A cysteine, followed directly by another cysteine and a proline, marked one loop of the site on this target, a rhodanese-like domain-containing protein from Myxococcota. The binder was a helical miniprotein of 75 residues. All structures and binding outcomes here came from prediction, with nothing measured at the bench.

Target: MRSSSPRVPRRAFVAGALSVALAACKKGDDTATEASIGPLLAPSALAARVDDIKGGKVAVLYVGPDALFGRGHVPGARNVGAVDSEGGRRALSEELAAIPAETDIVLYCGCCPVRSCPNIRPASAALRKLGRANAHVLDLPTRFSTDWSDKGYPVERS

Starting binder: MEELKRELRELLRRLQRESNSGAADELIRIFRKHRDDFKDPVVIEQVREFYEMPNPSEDNAFDFIVYLLTMLDKQ

This is the structural model for those sequences.
């Protein structure tokens, strides 16, 4: 009695997919960066809404280092802190629970170019997990001082 | 590398306590002293851009120290 497995289907699809993946990596890097941090909001657009922040129509959540928050921050920003610890993740969850679903949320870090900040991706991921995937991220391409303070936008100190 | 971070942290602590109009110049001196410790091309470009910034404010120097410490702690 002969026992055999006579068919091992060969699908060339995998090899073709690898070739396409190499070409897509360059464009995928830009798309993945946007997908991983969420929609961006221009500093001038947020600066035009400072009264909405103070009035509670916009909630600005700061997720960067404490030293920078104390030095200067967006008026009315809430100091959540870095989300890379259990305490920081808990603080974000607690802030979100107190924010009505209709309130616009803006997230920012300020230490770093927004696309290279170690705090933005974890914070954005936590927002998606908690049902706030449409929150915006403040587009600071260099740093808070360069892209906000030095532009003459309002700054609050702690 | 540890000496670079130590000097940056010391400058940051001083700026938290009191104003220093020479902060940007001191930061540039630290860059020159420790130039070989900067390996990441993105960080090197940011250092060059700061070096070329006309009259950087004390707040801009402060924020750049925080940037550097954030990026160097990732290495």

In the starting model, the binder's fourth helix made most of the contacts. Its D59, N60 and D63 faced polar target residues, including R71, R143, S145 and D150, while its F62, V66, Y67 and T70 lay along the target's P65, A67, L68 and the C111–C112–P113 loop. Each candidate was made by changing residues of the best design so far and was compared with it.

When it came to D59→W, predicted binding got far worse. The aspartate, in the fourth helix, had formed salt bridges with the target's R71 and R157. Tryptophan leaned against the target's R143 instead, the binder shifted, and its L15 and E58 also let go of R71. This arginine-rich patch seemed to call for a negative charge.

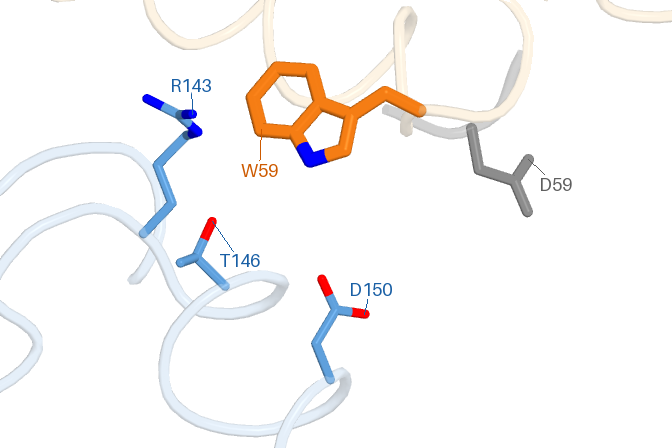
D59→W near the target's R143, T146 and D150, with the old binder overlaid on the new pose, the old side chain gray, the new one orange and target residues blue. Dashes in these pictures mark polar contacts in a single prediction; a bond that most other predictions lack is treated as absent in the text.

Y67→W pushed predicted binding sharply downward. Tyrosine had covered the target's C111, C112 and P113, whereas tryptophan reached only the cysteines. The binder moved, and its F62, V66 and T70 each lost contact elsewhere, suggesting that the double ring was too bulky for this spot.

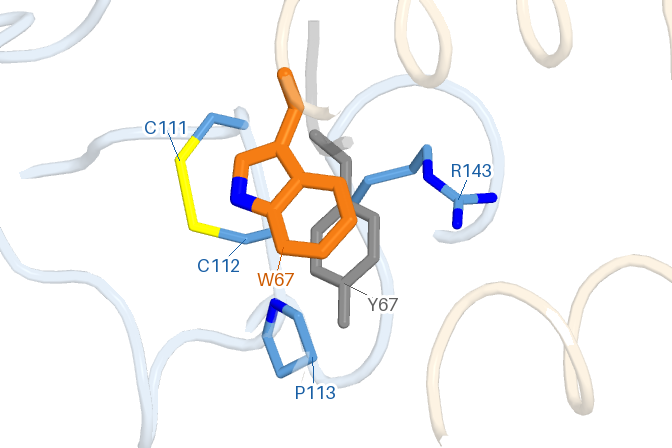
Y67→W beside the target's C111, C112, P113 and R143.

For the candidate carrying F64→D, modelled association was disfavored. The phenylalanine, also in the fourth helix, had rested against the target's R143. Aspartate made a salt bridge with that arginine, but in a different binding pose. The charge pair apparently did not make up for losing a flat ring against the arginine.

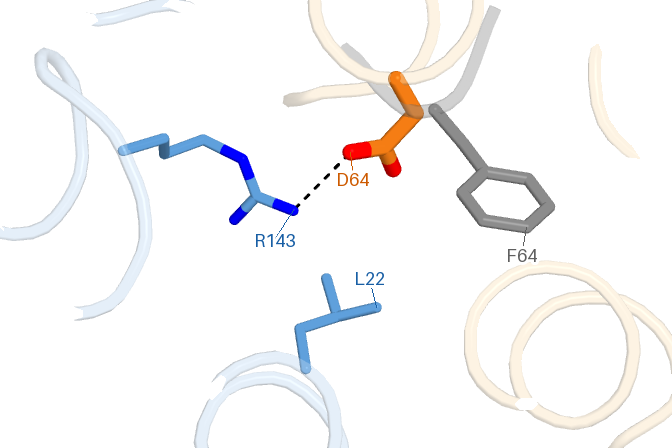
F64→D with the target's L22 and R143, the old binder overlaid on the new pose.

The computed consequence of F31→I for complex formation was a gain, and this became the best design so far. Neither side chain at this second-helix position touched the target consistently, so the contacts did not explain the result. A change in the binder's internal packing was one possibility.

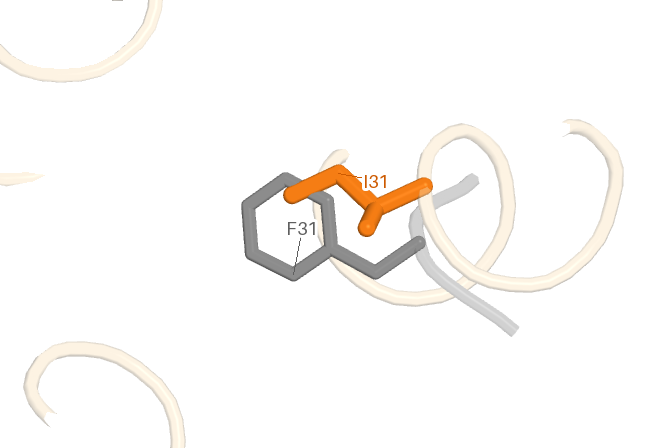
F31→I, with no target residue close enough to draw.

Given L15→T, the binder was expected to bind worse. This first-helix residue kept its backbone hydrogen bond to the target's R71, but the binder's E58 lost its salt bridge to the same arginine. Leucine, larger and more helix-friendly than threonine, may have helped hold that corner together.

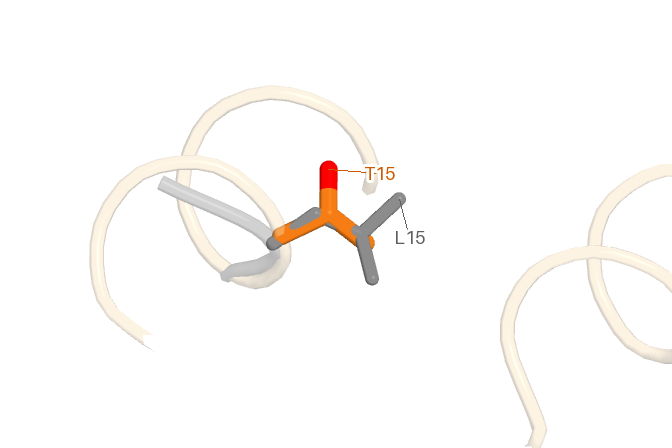
L15→T, with the old binder overlaid on the new pose and no target residue near enough to show.

With D63→L, predicted binding got much worse. The aspartate had hydrogen-bonded to both the side chain and the backbone of the target's S145, while touching L68 and R143. Leucine fitted against L68, F144 and S145 but could make no side-chain hydrogen bonds, which probably left polar groups on the target covered and without partners.

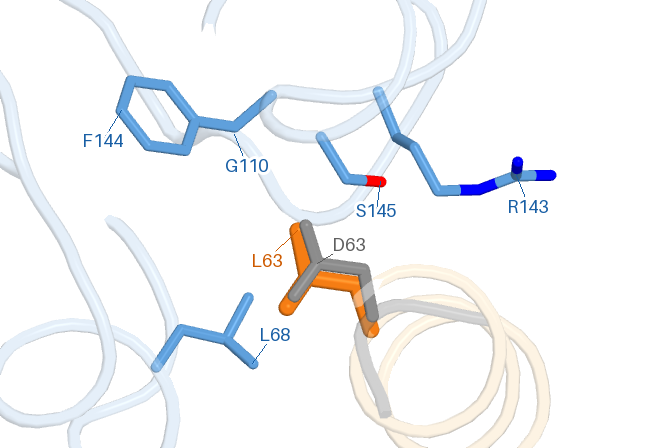
D63→L among the target's L68, G110, R143, F144 and S145.

F64→W moved computed binding downward. Tryptophan lay against the target's R143 as phenylalanine had, but the binder shifted, its N60 lost a hydrogen bond to R143, and its L15 and E58 released the target's R71. Together with the aspartate result, this suggested a preference for a ring of moderate size.

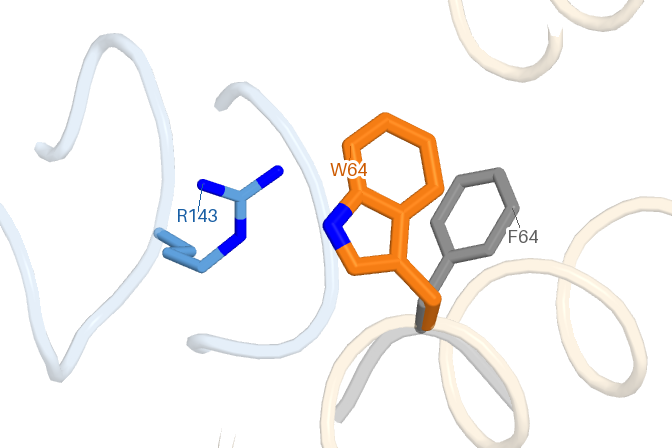
F64→W beside the target's R143, the old binder overlaid on the new pose.

For the candidate with Y67→F, predicted association was favored, making it the best design so far. Phenylalanine kept tyrosine's contacts with the target's C111, C112 and P113 and added R143. The swap removed only a hydroxyl, so this largely nonpolar patch seemed to suit a side chain without a polar tip.

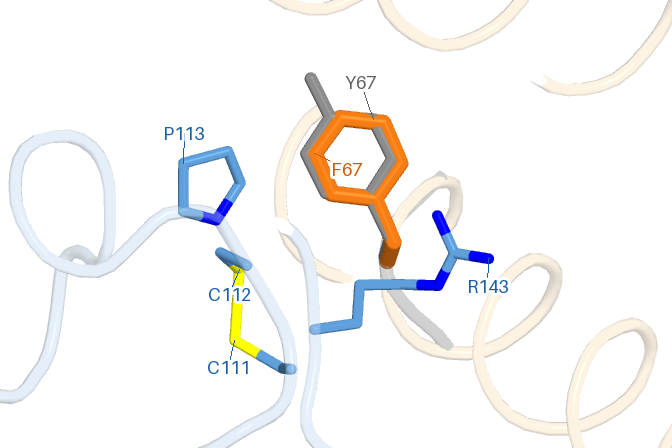
Y67→F with the target's C111, C112, P113 and R143.

F67→L made little difference to modelled complex formation, and phenylalanine stayed. Leucine held the target's C111, C112 and R143 but lost P113, which the binder's Q46 now touched, while the binder's M71 reached C112 and S116. An aromatic ring thus appeared optional, provided the side chain was nonpolar and not too large.

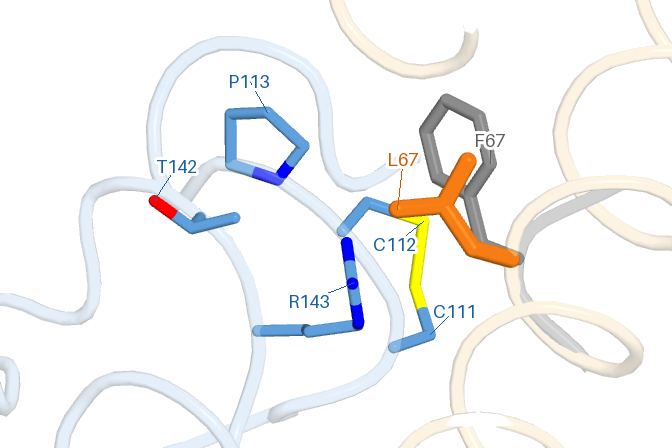
F67→L near the target's C111, C112, P113, T142 and R143.

Given D63→Q and V66→L together, the binder was expected to bind about as before, and neither swap was kept. Glutamine hydrogen-bonded to the backbone of the target's F144 and S145, hinting that position 63 needed hydrogen bonding more than charge. Where valine had sat against the target's P65, leucine only grazed P65, L68 and C111. The binder's Q46 gained a hydrogen bond to R143, but its D59 and N60 lost some polar contacts.

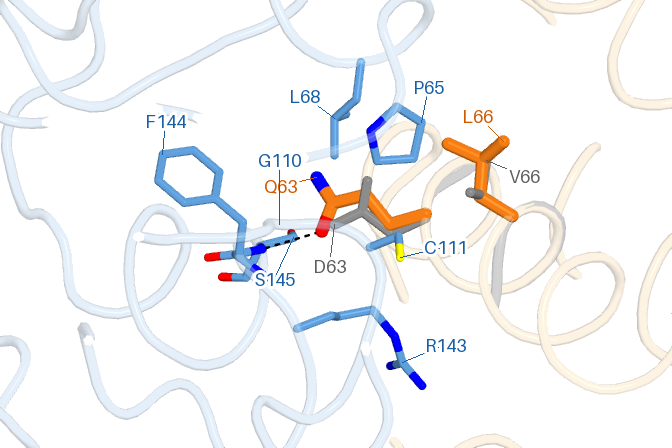
D63→Q and V66→L with the target's P65, L68, C111, R143, F144 and S145, the old binder overlaid on the new pose.

As for F67→W, predicted binding got far worse. Tryptophan retained the target's cysteines but gave up P113 and R143, and the binder's T70 came away from both cysteines. As in the earlier tryptophan candidate at this position, the large ring seemed to crowd out its neighbors.

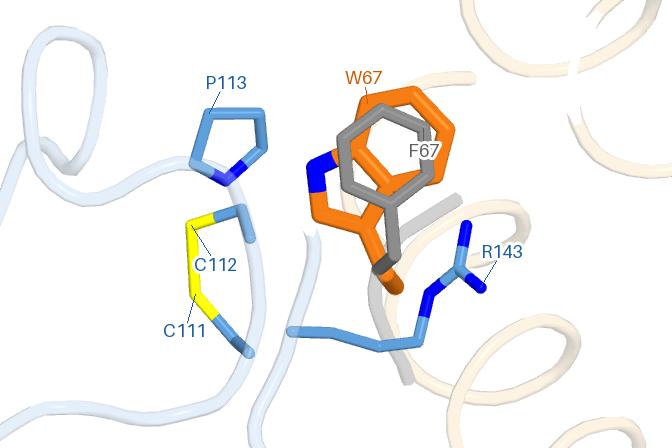
F67→W against the target's C111, C112, P113 and R143.

F62→M with T70→A drove computed binding steeply downward. Phenylalanine had spanned the target's A67 and R71, and methionine kept only R71. Threonine had touched the target's C111, C112 and P118, and alanine made no lasting contact. The binder shifted too. Both swaps reduced the surface in contact, but their shares of the loss could not be separated.

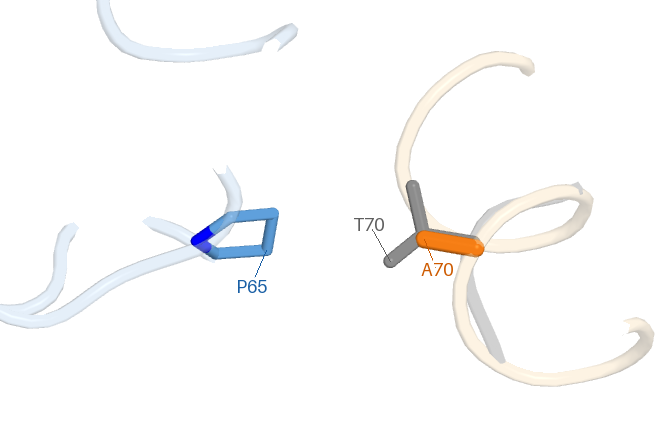
T70→A with the target's P65, the old binder overlaid on the new pose.

For the candidate combining D59→L and N60→E, predicted association was disfavored. Leucine merely brushed the target's R71, with no salt bridge to it or to R157. Asparagine had hydrogen-bonded to the target's R143, S145, T146 and D150, while glutamate found no steady partner and may have been repelled by D150. Either swap could have been responsible.

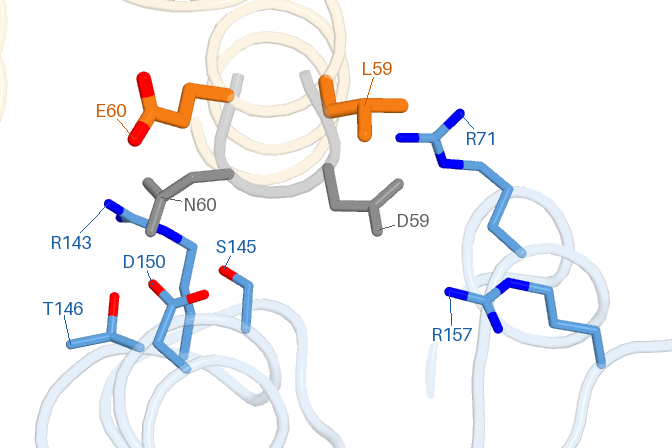
D59→L and N60→E near the target's R71, R143, S145, T146, D150 and R157.

V66→W left modelled complex formation essentially unchanged and was not carried forward. Tryptophan extended valine's contact with the target's P65 to A67 and L68, but the binder's D63 lost its close fit against L68 and S145. The position seemed to have room for bulk without rewarding it.

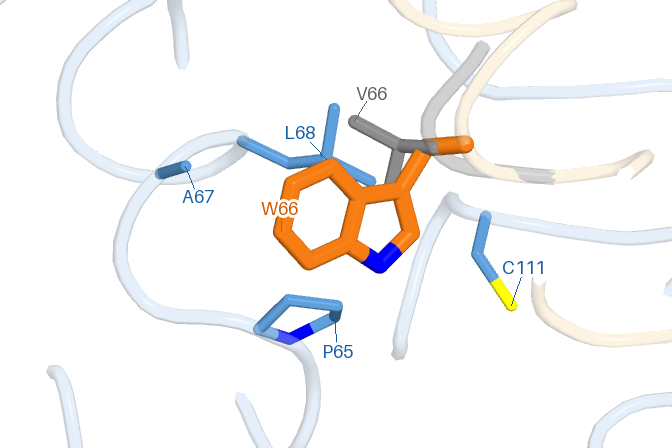
V66→W beside the target's P65, A67, L68 and C111.

Given T70→V and K74→H, the binder was expected to bind better, and this became the best design so far. Valine touched the target's C111, C112 and P118 as threonine had, with a methyl in place of the hydroxyl, plausibly a closer chemical match. Histidine, near the end of the fourth helix, stayed against P118 but lacked lysine's hydrogen bond to the backbone of the target's S116. The binder's Q46 gained contacts with P113 and R143, while its N60 lost those hydrogen bonds that went to R143 and T146. Neither swap could be credited alone.

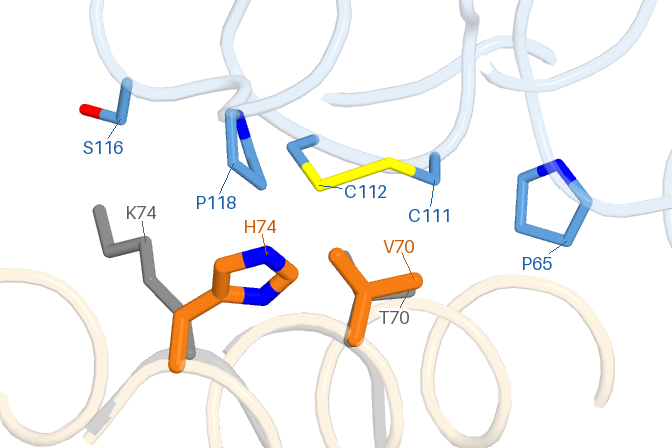
T70→V and K74→H with the target's P65, C111, C112, S116 and P118.

When it came to Q46→V with M71→I, predicted binding got far worse. The glutamine, in the third helix, had touched the target's P113 and hydrogen-bonded to R143, and valine did neither. At binder position 71, isoleucine skimmed the target's S116 and P118 much as methionine had, but missed C112. The binder shifted, and its N60 lost the target's S145 and D150. The glutamine's lost reach was a plausible cause, though it was not tested alone.

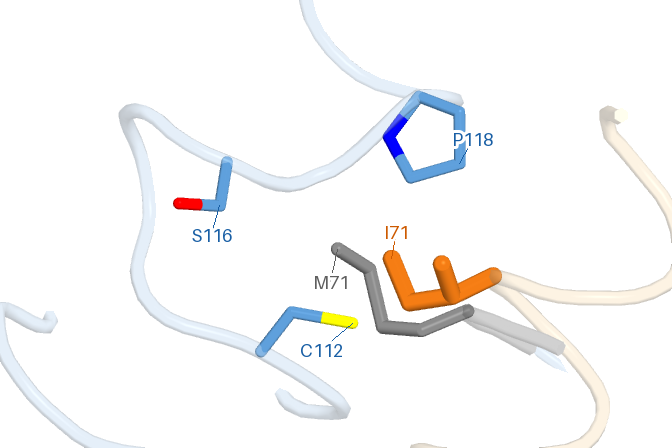
M71→I near the target's C112, S116 and P118.

Q16→E pushed computed binding neither way and was not kept. Both side chains at this first-helix position only grazed the target's A67, which offered the new charge no partner.

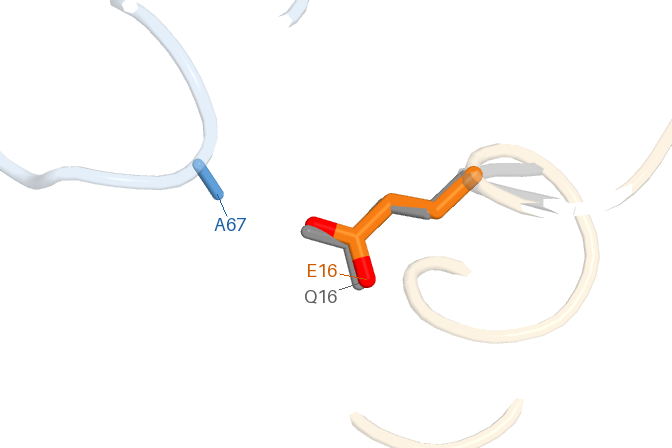
Q16→E beside the target's A67.

The best design overall carried F31→I, Y67→F, T70→V and K74→H. It was predicted to bind far better than the starting binder, with a confidently modelled interface.

Final binder: MEELKRELRELLRRLQRESNSGAADELIRIIRKHRDDFKDPVVIEQVREFYEMPNPSEDNAFDFIVFLLVMLDHQ

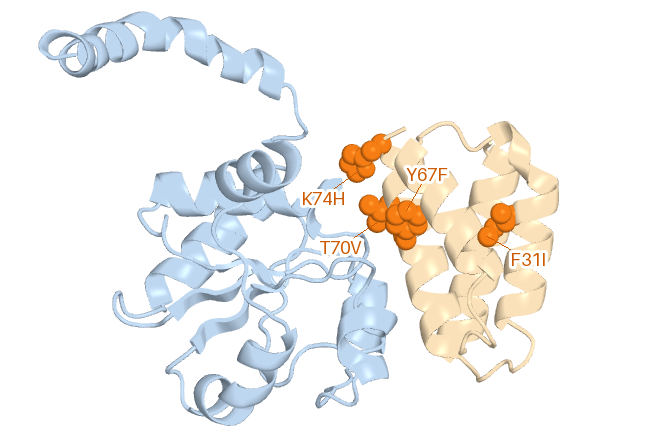
The final complex, with the target pale blue, the binder pale orange and the side chains that differ from the start as orange spheres.

The predictions favored a binder whose fourth helix matched both the nonpolar and the polar parts of this site. Against the target's cysteine loop, they favored phenylalanine or leucine at binder position 67 and, as a pair, valine at 70 and histidine at 74 beside the target's P118. Phenylalanine suited position 64 against the target's R143, and was retained at 62 against A67, L68 and R71. Position 66 tolerated nonpolar side chains of varied size.

On the polar side, they favored an acid at binder position 59 for the target's R71 and a hydrogen-bonding side chain at 63 for S145. Evidence from paired swaps also supported asparagine at 60 for S145 and D150, and glutamine at 46 for R143. Away from direct side-chain contact, leucine at 15 and isoleucine at 31 were preferred. The models argued against tryptophan at 59, 64 or 67, an acid at 64, a purely nonpolar side chain at 63, and shrinking 62 and 70 together.